# Designing a nanobody against Ureaplasma ribosomal protein bS20

The target is small ribosomal subunit protein bS20 from Ureaplasma.

Target sequence: MANIVSNEKTYRHTQKVRKENHAKMSKLRTIVKKTRSSNEQAQLNEAYKVIDTTASKGVIHKNKANRLKSRTAKAFKTNLEVTA

Starting nanobody, numbered sequentially along the chain: EVQLLESGGGLVQPGGSLRLSCAASGFTFDDYSMSWVRQAPGKGPEWVSGINDEGGSTYYADSVKGRFTISRDNSKNTLYLQMNSLRAEDTAVYYCAKGKFFDDFSGDYDYRGQGTLVTVSS

The two are predicted to dock like this:
């Protein structure tokens, strides 16, 4: 009985965390995607903020966050050059 | 240097199954979407299937939907394509292709392997 209740509590907590992390990743991906097609520096700055926040919450590793920021900035610059 | 090595192709009868693998190296595999692209003799390349960087979203061309399953194992830097209910029209060289981002399936396949031949014939 106690082991069964303990396993269920652990399972429910794990599923809540996975759901919250999925939502944070969805928000992250949406912001990055919008930024890649934007001409506004403010949009790039917002993407940096969301990427850094996502890493600080442990959803992605800092190394992945740093690589994502670099690739996002490169795509943003390329988009500016094409649309200018 | 980006390297992609496809394997698992061969000769199979209609209705048969094959599982393709793609070993990746020279880049951070889990940062990028991946795709399978096939090219039949005398035809242009055809996008078959795609998977995002973490494997949570998968996409299929209508011609293979329900028969093929894309997957990846980021701990092994390996992309897979399970092909079931194969038909003669599936005969092609199959290439894995690295995306440029976590969700890029736009058809820009700057990086792809040498391919693996799948022949479906009685």
């Amino acid at each position: 009985m106690a082991n069964i209740v303990s396993n269920e509590k652990t399972y429910r907590h794990t599923q809540k965390v996975r759901k919250e992390n999925h939502a944070k990743m969805s928000k992250l991906r949406t912001i990055v995607k919008k930024t890649r097609s934007s001409n506004e520096q403010a949009q790039l700055n917002e993407a940096y903020k969301v990427i850094d926040t996502t890493a600080s919450k442990g959803v992605i590793h800092k190394n992945k966050a740093n690589r994502l920021k670099s690739r996002t900035a490169k795509a943003f610059k390329t988009n500016l050059e094409v649309t200018a | 240097e980006v390297q992609l090595l496809e394997s698992g192709g061969g000769l199979v009868q209609p209705g048969g199954s094959l599982r393709l693998s793609c070993a990746a190296s020279g880049f951070t595999f889990d940062d990028y979407s991946m795709s399978w692209v096939r090219q039949a003799p005398g035809k242009g390349p055809e996008w078959v299937s795609g998977i995002n960087d973490e494997g949570g979203s998968t996409y299929y061309a209508d011609s293979v939907k329900g028969r093929f399953t894309i997957s990846r194992d980021n701990s092994k830097n390996t992309l897979y394509l399970q092909m079931n209910s194969l038909r003669a029209e599936d005969t092609a060289v199959y290439y894995c292709a690295k995306g440029k981002f976590f969700d890029d399936f736009s058809g820009d396949y700057d990086y792809r392997g040498q391919g693996t031949l799948v022949t479906v014939s009685s």

Every structure and binding outcome here is computed rather than measured.

## Variant 1

Q: How do the binder swaps Asn52Asp, Asp53Glu and Phe102Trp affect the bound state?

A: It is predicted to be greatly destabilised, so the starting design remains the incumbent, the best so far. There, Asp53 in the CDR2 loop forms salt bridges with target Arg29 and Lys64, while Asn52 grazes Arg29. Phe102 in CDR3 rests against target Arg29, Val32 and Leu68. Larger side chains may fit poorly, but the variant has no reliable pose to inspect.

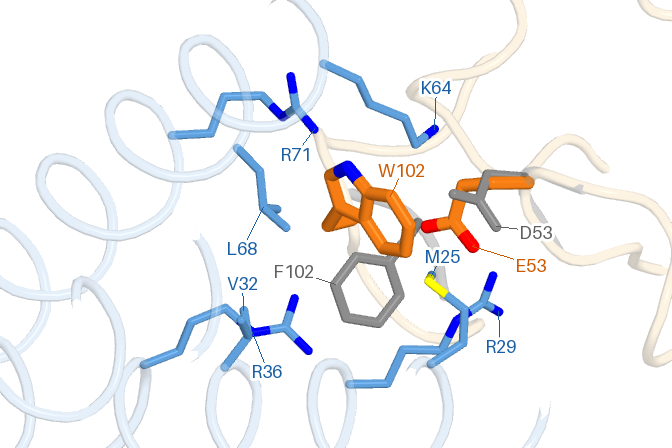
Phe102Trp and Asp53Glu overlaid on the earlier pose, with old side chains gray, new ones orange and target residues, including Arg29 and Lys64, blue. Dashes in these pictures mark polar contacts in a single prediction; some don't hold up in repeat predictions, and the text doesn't count them.

## Variant 2

Q: With Gly56Asp and Phe102Glu, does the binder hold the target any differently?

A: Yes, it is predicted to hold on better, and becomes the incumbent. In CDR2, Gly56 has no lasting contact, whereas Asp56 hydrogen-bonds to target His22 and forms a salt bridge with Arg29. Glu102 still lies against target Arg29 and adds a salt bridge to Arg36.

The pose shifts: binder Asn52 and Asp103 settle against target Arg29, binder Asp31 loses target Lys64, and binder Phe101 leaves target Val32 and Leu68. Pairing acids with this basic surface seems to outweigh the lost hydrophobic packing, though neither swap can take sole credit.

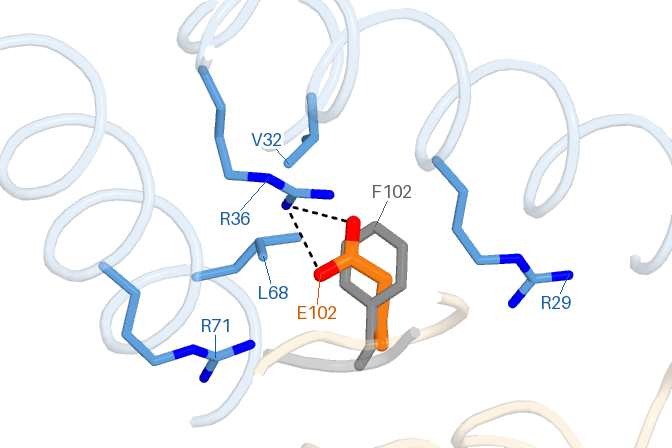
Phe102Glu among target Arg29, Val32, Arg36 and Leu68.

## Variant 3

Q: What do Tyr32Ser, Glu54Asp and Asp56Gly do to binding?

A: They sharply weaken predicted binding, leaving no dependable pose. Glycine removes the carboxylate that engages target His22 and Arg29, and shortening Glu54 in CDR2 may strain its salt bridge to target Lys64. Tyr32 in CDR1 only brushes target Arg71, making it a less obvious suspect.

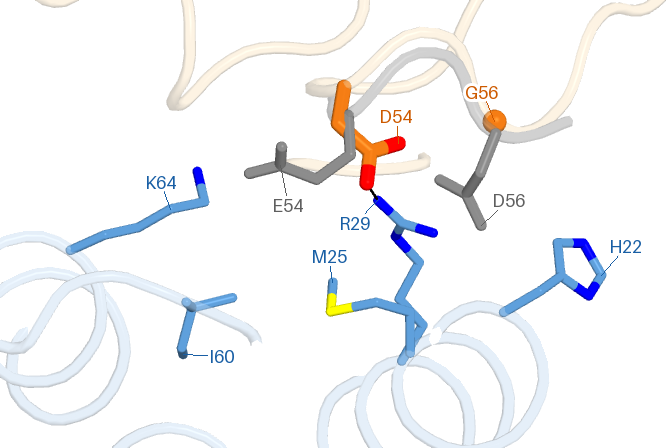
Glu54Asp and Asp56Gly near target His22, Arg29 and Lys64.

## Variant 4

Q: Where does the variant with Asp30Met, Asp31Ile and Glu54Leu stand relative to the incumbent?

A: Far behind in predicted binding, with no clear placement. In the incumbent, CDR1 residues Asp30 and Asp31 pair with target Arg67, Asp31 also with target Arg71, and Glu54 with target Lys64. Hydrophobic replacements cannot form these salt bridges and probably leave the positive charges without partners.

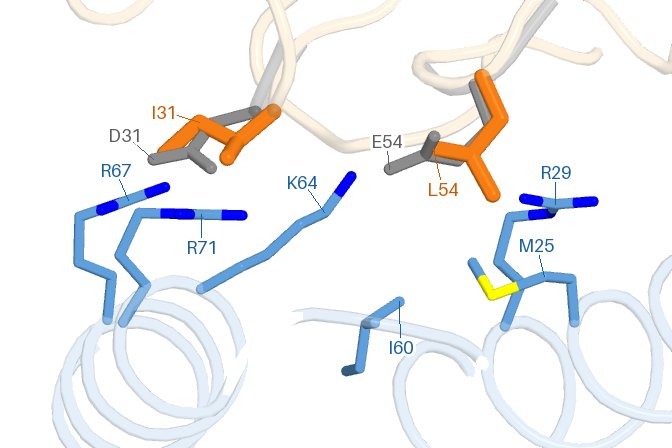
Asp31Ile and Glu54Leu overlaid on the earlier pose beside target Lys64, Arg67 and Arg71.

## Variant 5

Q: How would you characterise the impact of Asn52Ser, Glu102Asp and Gly107Asp on the bound state?

A: The modelled complex is severely destabilised and its geometry uncertain. Binder Asn52 and Glu102 normally lean on target Arg29, with Glu102 also reaching target Arg36. The shorter aspartate may serve that arrangement less well. Gly107 in CDR3 has no regular partner, so contacts cannot explain any effect there.

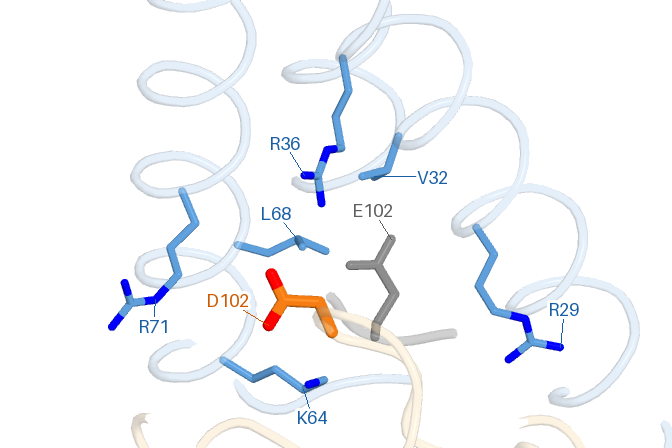
Glu102Asp with target Arg29, Val32 and Arg36.

## Variant 6

Q: If we swap in Asp30Leu, Asp56Tyr and Ser57Gly, does the binder's grip change?

A: Yes, it is predicted to loosen drastically, and no trustworthy pose emerges. The swaps remove the charges that link Asp30 to target Arg67 and Asp56 to target Arg29. These losses plausibly matter more than Ser57, which merely skims target His22.

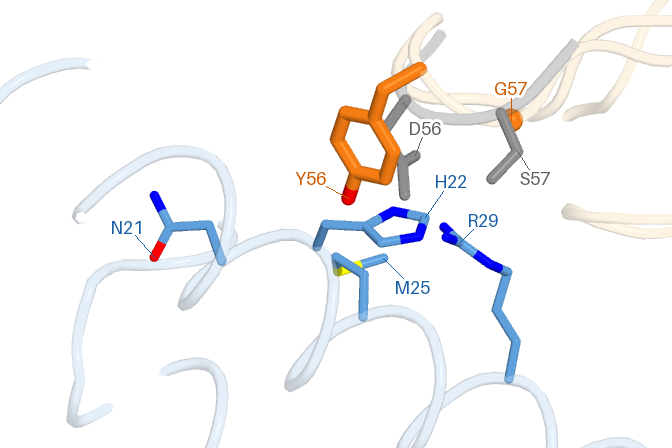
Asp56Tyr and Ser57Gly superimposed on the earlier pose near target His22 and Arg29.

## Variant 7

Q: What happens to binding with Asp31Tyr and Asp103Glu?

A: Computed binding is much weaker, with no settled pose. Tyrosine could stack against target Arg67 and Arg71, but cannot replace the salt bridges Asp31 makes with them. Lengthening binder Asp103 preserves charge, yet might disturb its fit against target Arg29.

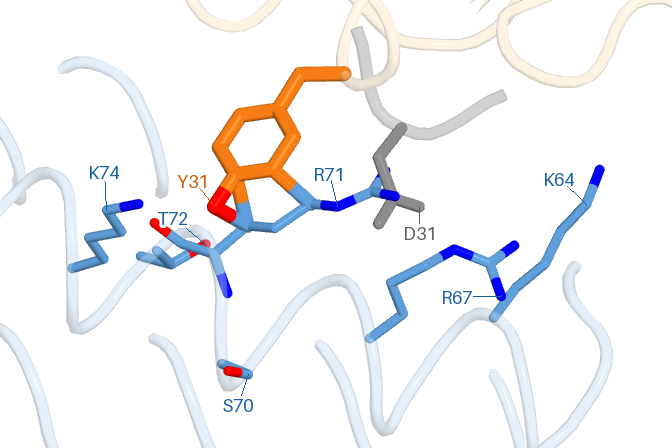
Asp31Tyr beside target Lys64, Arg67 and Arg71.

## Variant 8

Q: Where do Asp31Tyr, Asp53Tyr and Glu102Phe place the binder against the incumbent?

A: Far behind, by prediction, and without a credible pose. Each loop gives up an acid: Asp31 facing target Arg67 and Arg71, Asp53 facing target Arg29 and Lys64, and Glu102 facing target Arg36. Aromatic bulk appears a poor substitute for charge, although the starting design does accommodate Phe102.

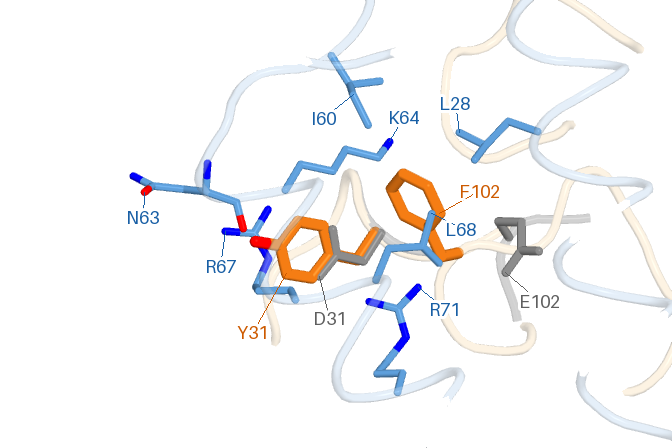
Asp31Tyr and Glu102Phe overlaid on the earlier pose, with target Lys64, Arg67, Leu68 and Arg71.

## Variant 9

Q: How does the bound state respond to Asp31Glu, Tyr32Ser and Ser57Ala?

A: It is predicted to be far less stable, and its pose is unresolved. Binder Tyr32 and Ser57 make only glancing contact with target Arg71 and His22 respectively, and position 31 stays acidic. Aspartate's length may matter, or Tyr32 may support its loop; the contacts do not decide.

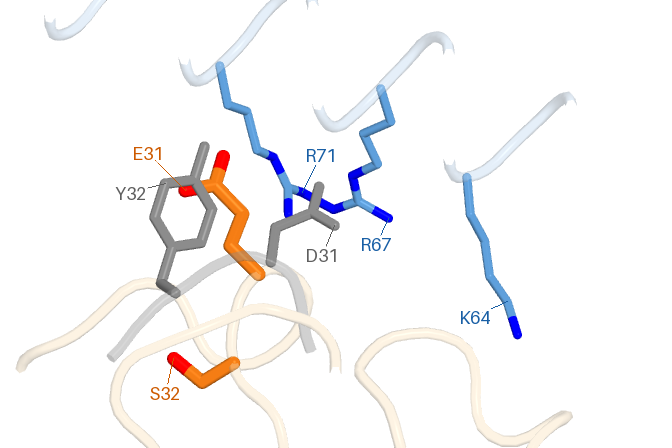
Asp31Glu and Tyr32Ser near target Arg67 and Arg71.

## Variant 10

Q: Does the binder hold on any differently with Thr28Arg, Phe101Tyr and Asp110Glu?

A: Yes, its predicted hold improves, and all these swaps enter the incumbent. In CDR1, Thr28 scarcely reaches target Arg67, whereas the longer Arg28 lies against it despite their like charges. In CDR3, Tyr101 keeps the packing against target Arg36 while adding a hydroxyl to the ring, and position 110 has no lasting contact before or after. Extra packing may help, but the contacts do not clearly explain the gain.

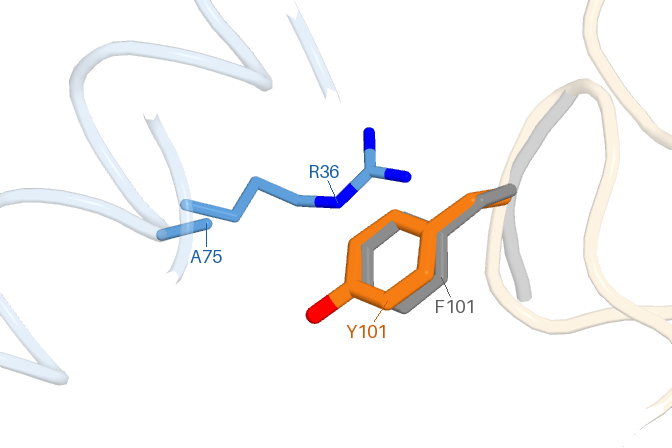
Phe101Tyr with target Arg36 and Ala75.

## Variant 11

Q: What do Arg28Ile and Glu54Asp do to binding?

A: They greatly weaken it in the prediction. Ile28 still touches target Arg67, now without charge repulsion. Asp54, however, pairs with target Arg29 instead of Lys64. The pose moves, binder Asp31 loses its packing and backbone hydrogen bond with target Arg71, and binder Asn52 leaves target Arg29. Glutamate's reach may be needed at 54, though the swap at 28 could contribute.

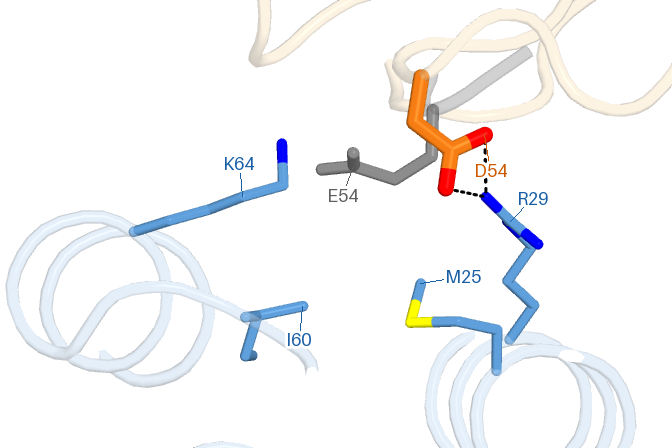
Glu54Asp among target Met25, Arg29 and Lys64.

## Variant 12

Q: How does the variant carrying Arg28Asp, Asp31Glu and Asp56His compare with the incumbent?

A: It trails badly in computed binding and cannot be placed reliably. An acid at 28 looks attractive beside target Arg67, but any benefit is hidden here. Histidine removes the negative charge facing target Arg29, and the longer Glu31 may sit awkwardly against target Arg67 and Arg71.

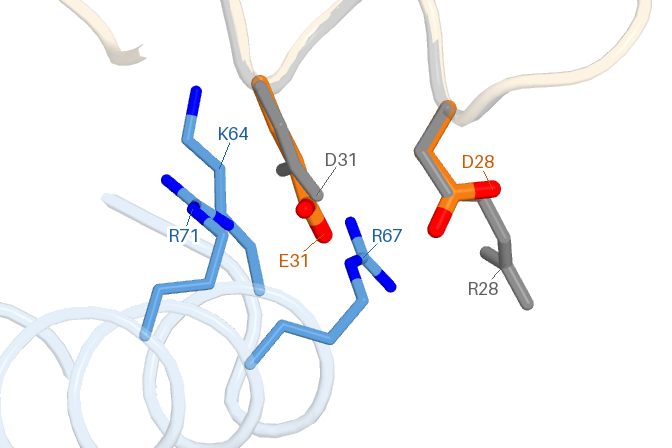
Asp31Glu and Arg28Asp superimposed on the earlier pose beside target Arg67 and Arg71.

## Variant 13

Q: What impact do Asn52Ser, Phe105Tyr and Gly107Pro have on the bound state?

A: It is predicted to be stabilised, making this the incumbent. Where Asn52 simply rests on target Arg29, Ser52 hydrogen-bonds to it. Binder Glu54 gains packing against target Met25, while binder Asp31 loses its backbone hydrogen bond to target Arg71.

CDR3 positions 105 and 107 still lack steady contacts, though proline might stiffen the loop. Asn52Ser also appears in the unsuccessful variant 5, a reminder that a group's result is no verdict on each member.

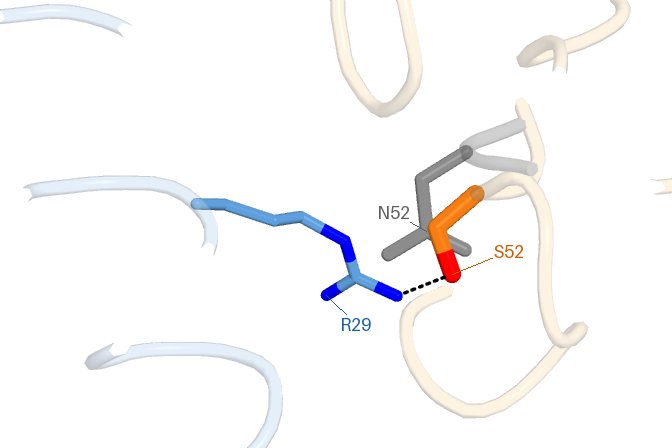
Asn52Ser beside target Arg29.

## Variant 14

Q: If we introduce Tyr32Asp and Asp56Val, does the hold on the target change?

A: Yes, the predicted hold is much poorer. Val56 still touches target His22, but gives up the hydrogen bonding to it and the salt bridge to target Arg29. Binder Ser52 also loses its bond to that arginine. Meanwhile, binder Asp32 and Asp103 gain salt bridges to target Arg71 and Arg36 respectively, and binder Glu102 meets target Leu68. These gains fail to compensate, suggesting that an acid's location matters more than overall charge.

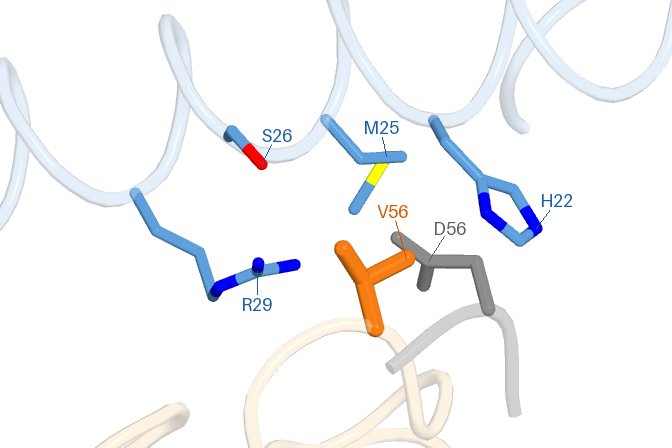
Asp56Val near target His22, Met25 and Arg29.

## Variant 15

Q: What effect do Asp53Ser and Tyr101His have on binding?

A: Predicted binding falls steeply, with no convincing pose. Neutral serine cannot reproduce the salt bridges from Asp53 to target Arg29 and Lys64, and histidine offers target Arg36 a smaller ring. Either loss could be responsible.

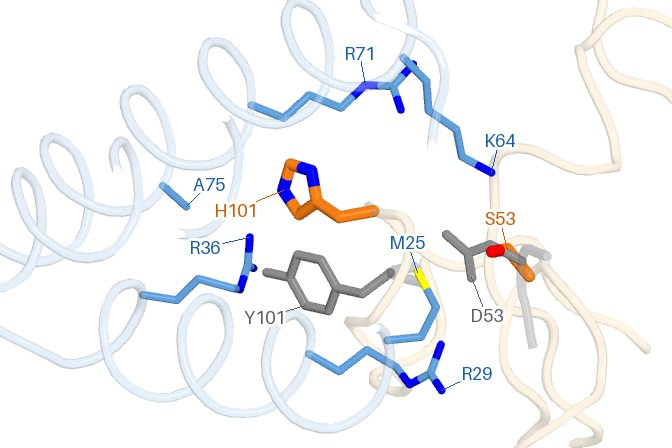
Asp53Ser and Tyr101His with target Arg29, Arg36 and Lys64.

## Variant 16

Q: Where do Asp31Asn, Tyr32Asn and Ser57Asn leave the binder relative to the incumbent?

A: A long way behind in the prediction, its placement uncertain. Asparagine keeps roughly the shape of Asp31 but lacks the charge that pairs with target Arg67. Since binder Tyr32 and Ser57 touch the target only lightly, that charge is a plausible cause, though it is not tested alone.

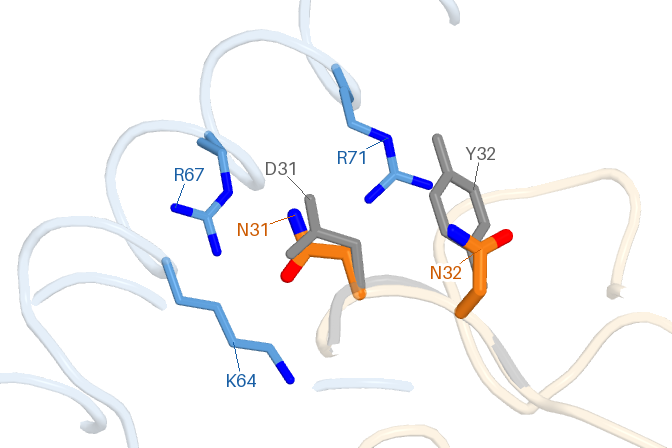
Asp31Asn and Tyr32Asn overlaid on the earlier pose near target Arg67 and Arg71.

## Variant 17

Q: How would you describe the bound state after Ser57Asp, Tyr101Phe and Glu102Asp?

A: It is strongly destabilised in the model. Asp57 moves into closer contact with target His22, and Phe101 lies against target Arg36, Leu68 and Arg71. Asp102 keeps the salt bridge to target Arg36 but no longer touches target Arg29, which also loses its hydrogen bond with binder Ser52. Looser engagement of that arginine may outweigh the added packing, consistent with variant 5.

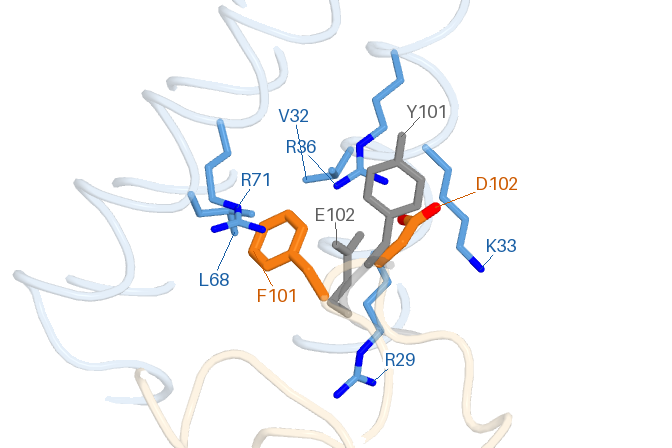
Glu102Asp and Tyr101Phe among target Arg29, Arg36, Leu68 and Arg71.

## Variant 18

Q: With Asp53Ile, Asp56Ser and Glu102Arg, does the binder grip any differently?

A: Yes, it is predicted to grip far less well, and no reliable pose is found. The swaps remove acids paired with target Arg29, Lys64 and Arg36. Arg102 also puts a positive charge where target Arg29 and Arg36 would probably repel it.

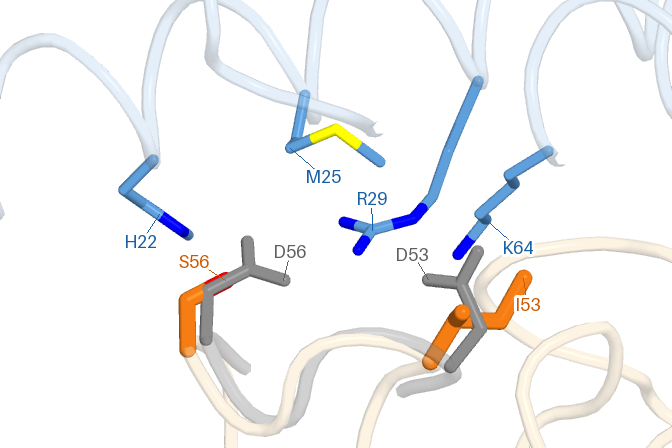
Asp56Ser and Asp53Ile superimposed on the earlier pose beside target His22, Arg29 and Lys64.

## What the target wants from a binder

Variant 13 is the best design overall, with a confidently modelled interface and far better predicted binding than the start. It carries Gly56Asp and Phe102Glu from variant 2, Thr28Arg, Phe101Tyr and Asp110Glu from variant 10, and its own Asn52Ser, Phe105Tyr and Gly107Pro.

Final sequence: EVQLLESGGGLVQPGGSLRLSCAASGFRFDDYSMSWVRQAPGKGPEWVSGISDEGDSTYYADSVKGRFTISRDNSKNTLYLQMNSLRAEDTAVYYCAKGKYEDDYSPDYEYRGQGTLVTVSS

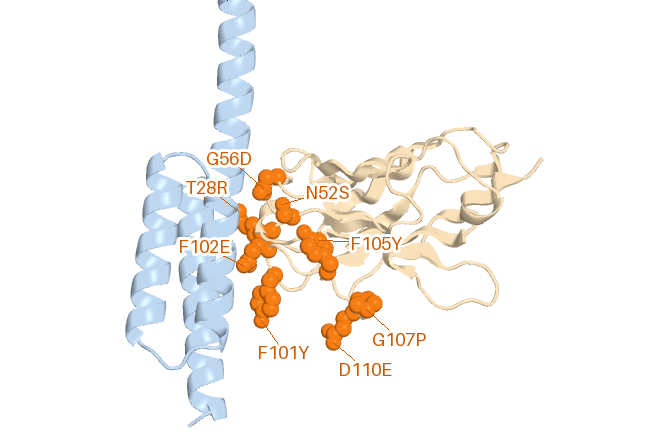
The final complex, with the target pale blue, the binder pale orange and side chains that differ from the start as orange spheres.

The predictions favor well-placed acids facing the target's basic helices. In CDR1, that means Asp30 and Asp31 against target Arg67. In CDR2, it means Asp53 between target Arg29 and Lys64, Glu54 reaching target Lys64, and Asp56 joining target His22 and Arg29, supported by a small hydrogen-bonding Ser52. In CDR3, they favor an aromatic Tyr101 against target Arg36, with Glu102 long enough to span target Arg29 and Arg36.

They disfavor designs that replace these acids with neutral, hydrophobic or positive side chains. Even exchanges between aspartate and glutamate at binder positions 31, 53, 54, 102 and 103 appear only in much poorer variants. Because swaps always come in groups, each preference is an inference, but the pattern favors preserving both charge and reach, especially around target Arg29.